# Side-chain chemistry at a nanobody interface with a polyketide cyclase

A surface that mixes hydrocarbon with charge poses a dual problem: a binder must cover the nonpolar groups without stranding the charges away from water. This site on the polyketide cyclase of *Pseudoponticoccus marisrubri* presented such a mixture, with leucine and valine among aspartate and arginine on a helix beside a strand.

Target sequence: MFLDPNWHFVQRDMLFEIRKYDEVTNGCWRNTQTSVDRVSLELVRSQASIVEVQLRAATVVITALGYEINSTNCAVTVRTEVYAPHRVDASVDGYPITAVFPSLLWEQTAILTGPKRTMSGRVAETHTKHIRKFLIELSQKARELRTTALGTR

Starting nanobody (VHH): EVQLVESGGGTVQPGGSLRLSCEVSGTNSKIYFRGWDRQAPGKQRELVATIFRNGDLIYADSVKGRFAISRDKDKNTVYLEMNNLKPEDTAVYYCDVAYYNRRTGTIKLSWGQGTQVTVSS

Co-folded model of the target and the binder:
């Protein structure tokens, strides 16, 4: 879901970096690279550009936090966030500087409960669904911005 | 410039099998993943299978258990074994590759011209 205060950071040719945070215990999220791979695939197939490190890139942050409920079941919170770089021109001791810091652009959260054995697959599927939803909403917003720019002459 | 050449398409009866091949050339850059898409007439292109650099695999739900993707690391070739084919598998199949484009510093997707697979009773 896009956050209204940060909409002005949306750009048509966004570059993406992907970061992963694993806060899951007791094997409730194994092979976390699967989520990174699935998100990378969705970004590249949408013709988005992925970079390894760049200050001007938006950052897709995929997170899972959770724990074992019992020996066979997990509770896992799955979160996908997109941060856009925000540039601020400032002055420190009379010297002009440009500061760049991330601003939250979009986020989605889901809570999963169920068997430990299948949880990692469900987490990866959820990250995939989140990034697909983001890309659809981004395309819709980019189209709206283009229409507004052409219409405001 | 990256070139992708697909082969192995054709017409088969339901329940039949085909093996598609794709040879990737024209790049010395790091390849992140390779795979197969398909597009049936009047439908959007959809992912069929992907193999990542580390060997991880992804399949569309509709082909799991019937299709198998593999690669020949020495020849830069990727394969799609298609078994128990159904009329719903009729489509143009495209090989794709995601590689590092050194001019732009980004990972880009390229795909070939496609090969026709027709499953008819």
């Amino acid at each position: 879901m896009f956050l209204d205060p940060n909409w002005h950071f949306v750009q048509r040719d966004m570059l993406f970096e992907i970061r992963k945070y694993d806060e899951v215990t007791n094997g409730c999220w194994r092979n976390t690279q699967t989520s990174v791979d699935r998100v990378s695939l969705e970004l590249v197939r949408s013709q988005a550009s992925i970079v390894e490190v760049q200050l001007r890139a938006a950052t897709v942050v995929i997170t899972a936090l959770g724990y074992e409920i019992n020996s066979t079941n997990c509770a896992v919170t799955v979160r996908t966030e997109v941060y856009a770089p925000h540039r601020v021109d400032a002055s420190v001791d009379g010297y002009p500087i440009t500061a760049v810091f991330p601003s939250l652009l979009w986020e989605q959260t889901a809570i999963l409960t169920g068997p430990k054995r299948t949880m990692s697959g469900r987490v990866a599927e959820t990250h995939t669904k989140h990034i697909r939803k983001f890309l659809i909403e981004l395309s819709q917003k980019a189209r709206e911005l283009r229409t507004t720019a052409l219409g405001t002459r | 410039e990256v070139q992708l050449v697909e082969s192995g398409g054709g017409t088969v009866q339901p329940g039949g099998s085909l093996r598609l091949s794709c040879e990737v050339s024209g790049t010395n850059s790091k390849i992140y993943f390779r795979g197969w898409d398909r597009q049936a007439p009047g439908k959007q292109r959809e992912l069929v299978a992907t193999i990542f650099r580390n060997g991880d695999l992804i399949y569309a739900d509709s082909v799991k258990g019937r299709f198998a993707i593999s690669r020949d690391k020495d020849k830069n070739t990727v394969y799609l074994e298609m078994n128990n084919l159904k009329p719903e598998d009729t489509a143009v199949y495209y090989c794709d590759v995601a590689y590092y484009n050194r001019r732009t510093g980004t990972i880009k997707l390229s795909w070939g011209q496609g090969t026709q697979v027709t499953v008819s009773s």

Residues were numbered sequentially along each chain, not by an antibody scheme. All structures and outcomes were computed, and none of the nanobodies was made or assayed. In each trial, a script introduced replacements into the parent sequence, the best design up to that point.

## 1. Positions 58 and 107

Replacing I with T at position 58 and I with V at position 107 was disfavored by the calculation. In the parent sequence, I58 in CDR2 lay against target R38, while I107 in CDR3 touched target I50 and shared a backbone hydrogen bond with it. Both replacements removed hydrocarbon, but the variant could not be placed reliably.

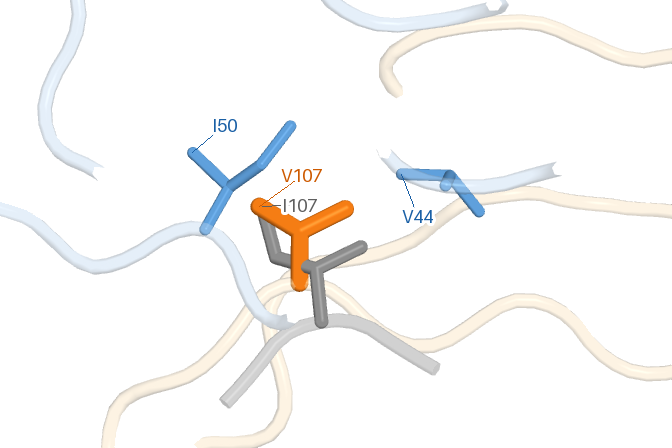
I to V at position 107 near target V44 and I50, with the old side chain gray, the new one orange and target residues blue. In every panel, a dashed line is a polar contact in that particular model; the discussion ignores those that don't recur across predictions.

## 2. Positions 33 and 107

F to V at position 33, with I to W at position 107, underperformed in silico. The CDR1 ring of F33 had covered target L41 and V44. Lost coverage or crowding by tryptophan may have mattered, although no dependable complex emerged.

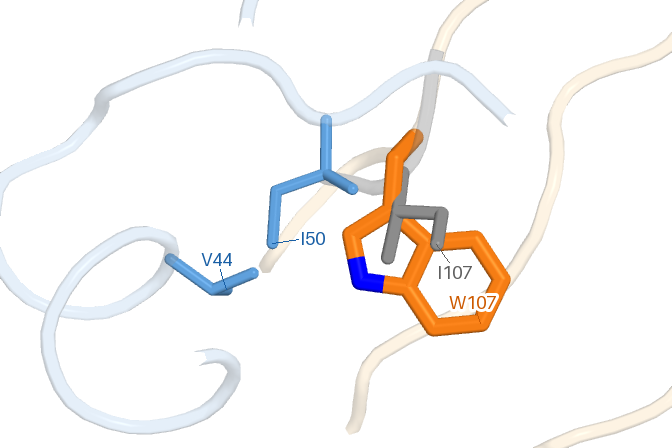
I to W at position 107, overlaid on the parent pose near target V44 and I50.

## 3. Positions 107 and 109

I to L at position 107 and L to M at position 109 were together predicted to boost binding. Binder L107 kept the packing and backbone bond with target I50 and also reached V44, while binder M109 preserved contact with target V44 and R45. Binder Y32 gained a hydrogen bond to target D37. Leucine's branching, farther from the backbone, may have helped it span helix and strand. Both replacements were carried forward.

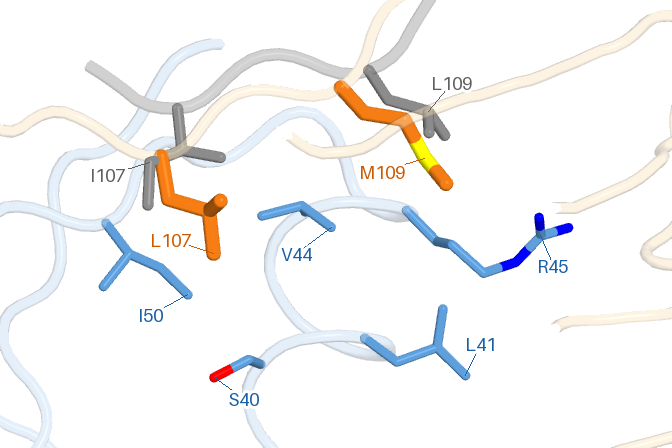
I to L at position 107 and L to M at position 109, near target V44, R45 and I50.

## 4. Positions 106 and 107

T to I at position 106, with L to A at position 107, was strongly disfavored by the calculation. T106 in CDR3 had rested on target S49 and V51. Alanine was probably too short to bridge target V44 and I50, though the variant's placement was uncertain.

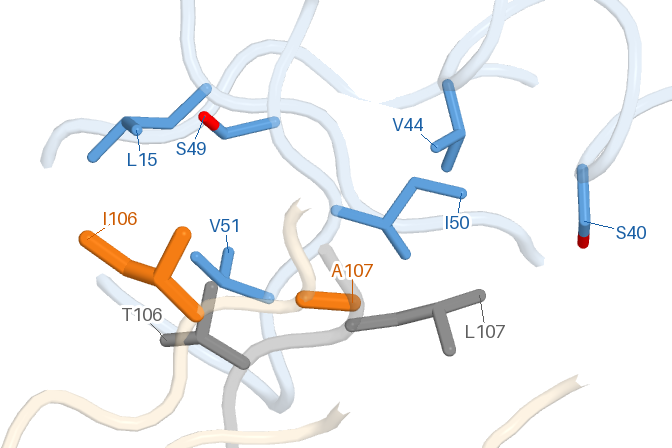
T to I at position 106 and L to A at position 107, near target V44, S49, I50 and V51.

## 5. Positions 52 and 107

F to R at position 52 and L to S at position 107 were predicted to diminish binding sharply. F52 in CDR2 had lain over target D37 and L41. Two hydrophobic contact residues thus became polar at once, and no convincing binding mode remained.

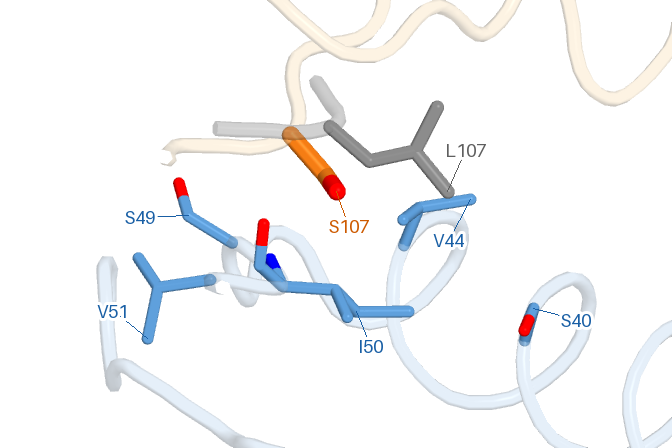
L to S at position 107, overlaid on the parent pose near target V44 and I50.

## 6. Positions 33 and 107

The pairing of F to V at position 33 with L to D at position 107 underperformed in silico. Both positions lost target V44, and the backbone bond to target I50 disappeared. Other contacts shifted, and a new salt bridge from binder R53 to target D37 apparently could not compensate.

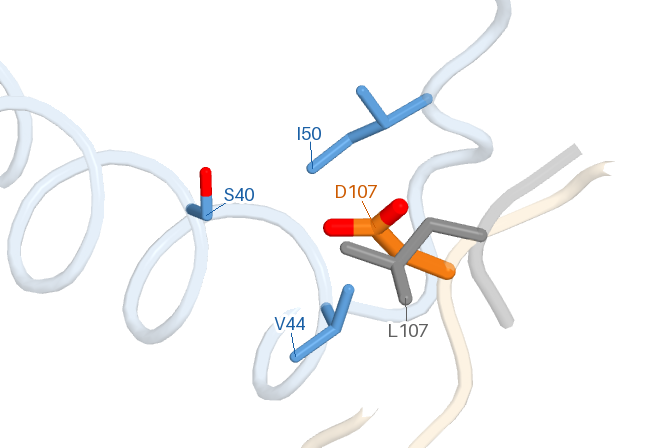
L to D at position 107, near target S40, V44 and I50.

## 7. Positions 52, 58 and 106

F to W at position 52, I to R at position 58 and T to D at position 106 were heavily disfavored by the calculation. Binder I58 had grazed target R38, which an arginine might repel. Without a trustworthy structure, this could not be separated from the larger ring or the new acid.

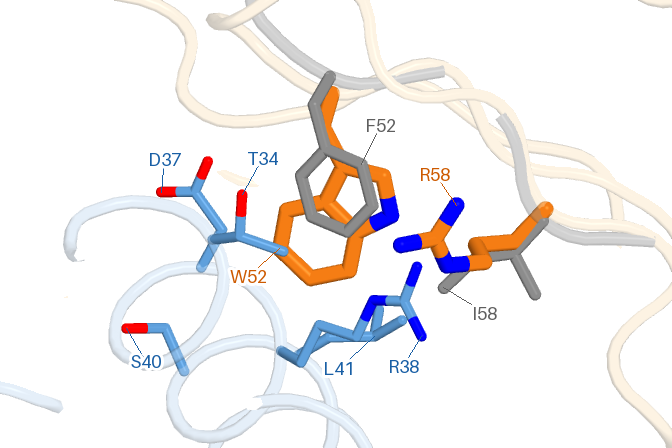
F to W at position 52 and I to R at position 58, overlaid on the parent pose near target D37, R38 and L41.

## 8. Positions 33 and 53

With F to A at position 33 and R to K at position 53, the variant outperformed the parent sequence in silico. Binder A33 gave up contact with target L41 and V44, and neither residue at CDR2 position 53 steadily touched the target. Binder Y32 gained target S40, while binder D56 approached the like charge of target D37. These contacts did not readily explain the gain. Both replacements were retained.

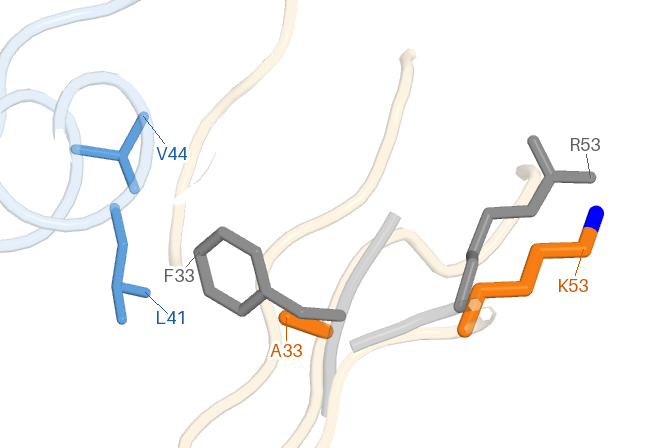
F to A at position 33 and R to K at position 53, with target L41 and V44.

## 9. Positions 32 and 52

Y to F at position 32, with F to R at position 52, was predicted to diminish binding greatly. Position 32 in CDR1 lost its hydrogen bond to target D37 and traded contact with S40 for L41. Binder R52 formed a salt bridge with target D37 but left L41, suggesting that charge pairing was a poor substitute for aromatic coverage.

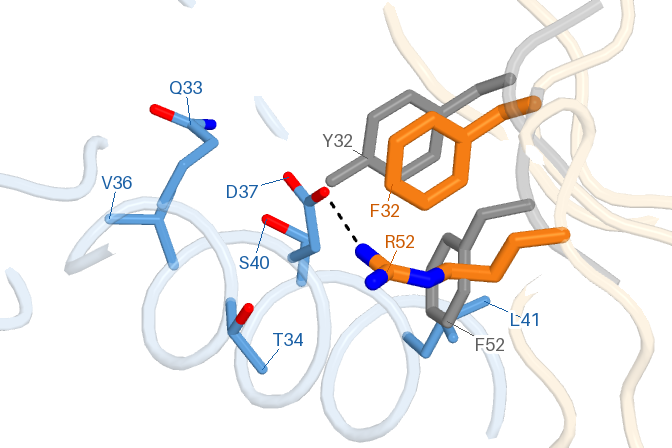
Y to F at position 32 and F to R at position 52, near target D37, S40 and L41.

## 10. Positions 32, 52 and 106

Y to F at position 32, F to R at position 52 and T to I at position 106 underperformed in silico. The first two behaved as in trial 9, and binder I106 touched target V51 as threonine had. The added isoleucine softened the penalty, perhaps indirectly: target R45 gained a hydrogen bond from binder T50 and a salt bridge from binder D96.

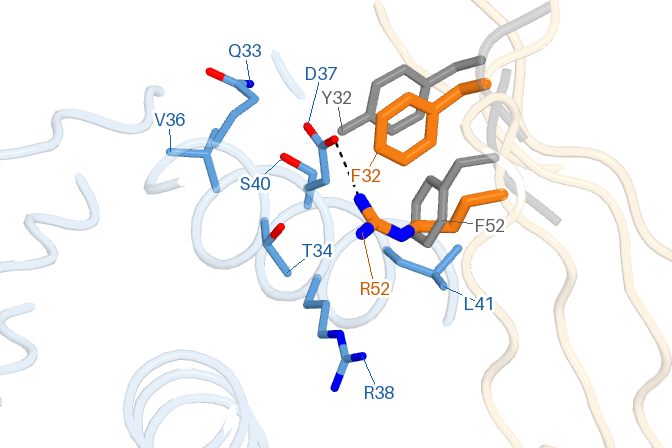
Y to F at position 32 and F to R at position 52, near target D37, R38 and L41.

## 11. Positions 58 and 106

I to L at position 58 and T to I at position 106 left predicted binding essentially unchanged. Binder L58 made looser contact with target R38, whereas binder I106 reached target S49 as well as V51. The effects may have been small or offsetting, and the parent sequence was kept.

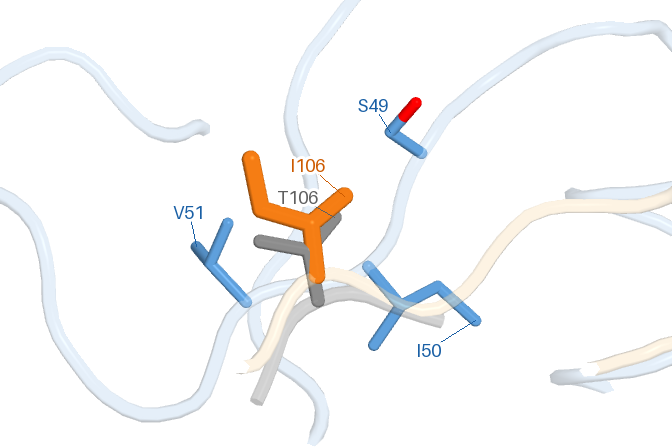
T to I at position 106, near target S49, I50 and V51.

## 12. Positions 50 and 98

T to V at position 50, with A to Q at position 98, underperformed severely in silico. T50 in CDR2 had met target L41, and A98 in CDR3 had just brushed target V44. Glutamine may have lacked room, but the complex was too uncertain to tell.

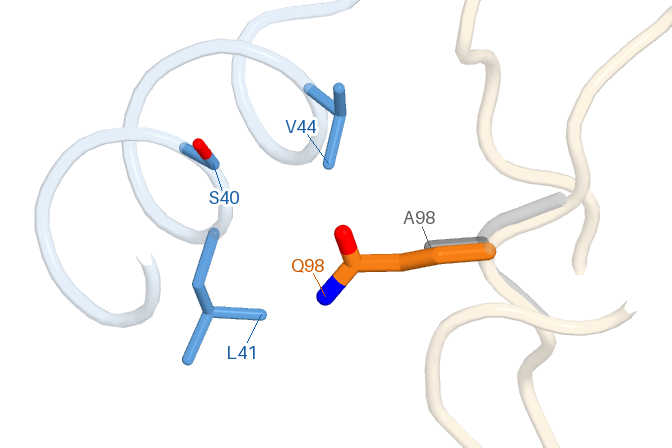
A to Q at position 98, near target S40, L41 and V44.

## 13. Positions 107 and 109

L to I at position 107 and M to Q at position 109 were strongly disfavored by the calculation. Both parent residues had covered target V44. No reliable arrangement was found, but altered branching and a polar amide plausibly weakened that coverage.

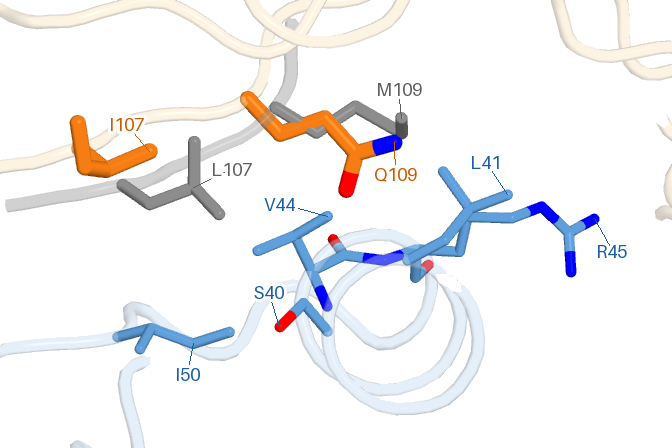
L to I at position 107 and M to Q at position 109, overlaid on the parent pose near target V44, R45 and I50.

## 14. Positions 32, 50 and 56

Y to F at position 32, T to Y at position 50 and D to S at position 56 were favored by the calculation. Binder F32 stayed against target D37 and S40 without the hydrogen bond. Binder Y50 spanned target L41 and R45, and binder F52 gained target R38. Serine removed a negative charge near target D37. Broader packing and reduced repulsion could each have contributed, and all three replacements entered the parent sequence.

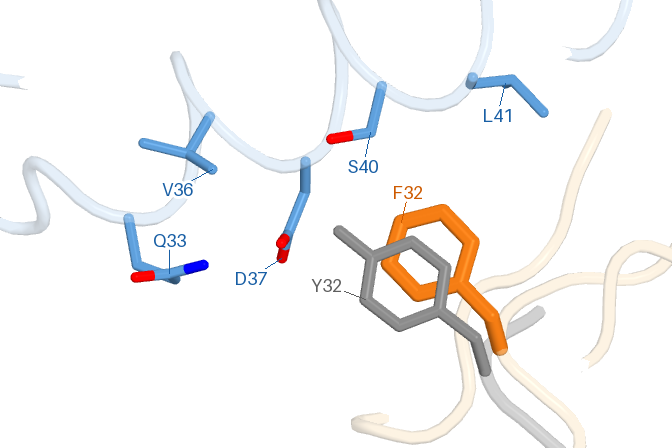
Y to F at position 32, near target D37, S40 and L41.

## 15. Positions 50, 58 and 106

Y to T at position 50, I to E at position 58 and T to I at position 106 were predicted to diminish binding markedly. Position 50 lost target R45, although binder E58 formed a salt bridge with target R38 and binder I106 added target S49. Losing the ring, or desolvating glutamate, may have outweighed those gains.

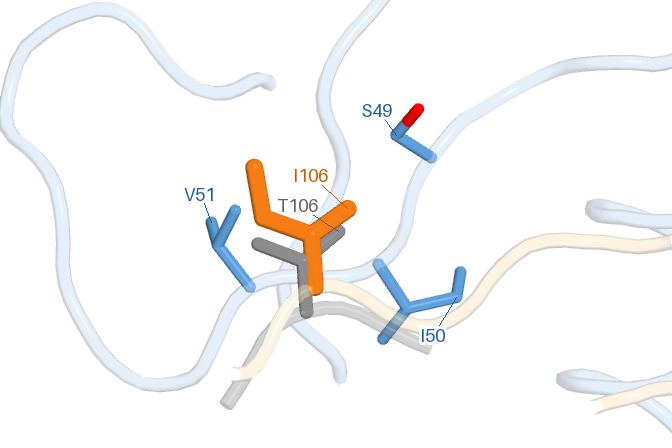
T to I at position 106, beside target S49, I50 and V51.

## 16. Positions 50, 105 and 107

Y to F at position 50, G to N at position 105 and L to Y at position 107 underperformed by a wide margin in silico. Binder F50 retained target L41 and R45, and position 105 in CDR3 remained peripheral. Binder Y107 kept the backbone bond but lost packing against target V44 and I50, suggesting a poor fit for the ring. Binder F32 also left target D37.

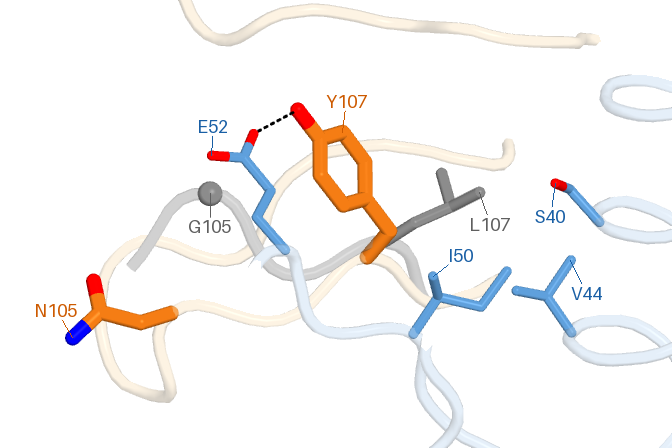
G to N at position 105 and L to Y at position 107, near target V44, I50 and E52.

## 17. Positions 32 and 107

F to L at position 32, with L to E at position 107, was disfavored by the calculation. Position 32 lost its hold on target D37 and S40. Binder E107 retained both interactions with target I50 but lost V44, a nonpolar neighbor probably ill suited to a carboxylate.

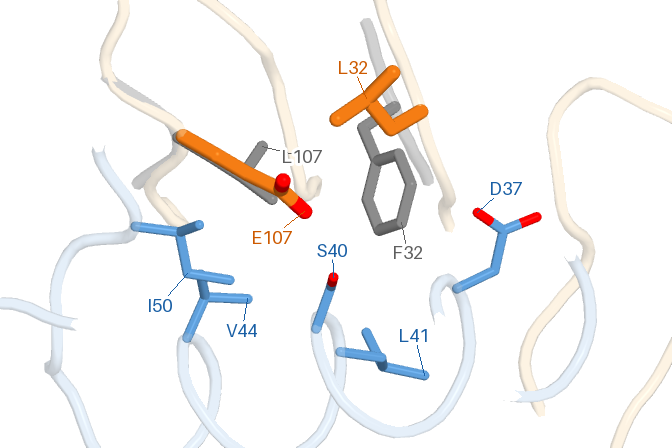
F to L at position 32 and L to E at position 107, near target D37, S40, V44 and I50.

## The resulting design

The best design came from trial 14 and far outperformed the starting nanobody in silico, with a moderately confident interface. It carried the replacements F32, A33, Y50, K53, S56, L107 and M109.

Final sequence: EVQLVESGGGTVQPGGSLRLSCEVSGTNSKIFARGWDRQAPGKQRELVAYIFKNGSLIYADSVKGRFAISRDKDKNTVYLEMNNLKPEDTAVYYCDVAYYNRRTGTLKMSWGQGTQVTVSS

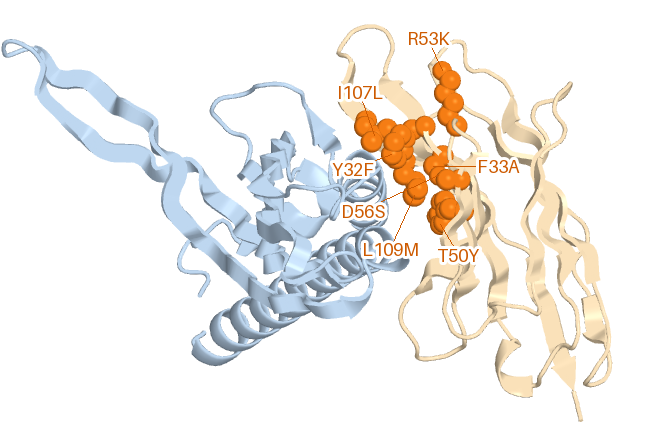
The final complex, with the target pale blue, the binder pale orange and side chains differing from the start as orange spheres.

Because replacements came in groups, individual preferences remained inferences. The predictions favored aromatic binder residues at 32, 50 and 52 along the target helix, with an aliphatic residue at 58 beside target R38. In the binder framework, D37 formed a salt bridge with target R45, L47 lay against that arginine, and W111 met target Q47. In CDR3, they favored leucine at 107, bridging target V44 and I50 with its backbone bond intact, and methionine at 109 over target V44 and R45. A small residue at 33 and a neutral one at 56 accompanied gains. The predictions argued against small, charged or aromatic residues at 107, and against exchanging hydrophobic side chains at 52 or 58 for charged ones, even when a salt bridge formed.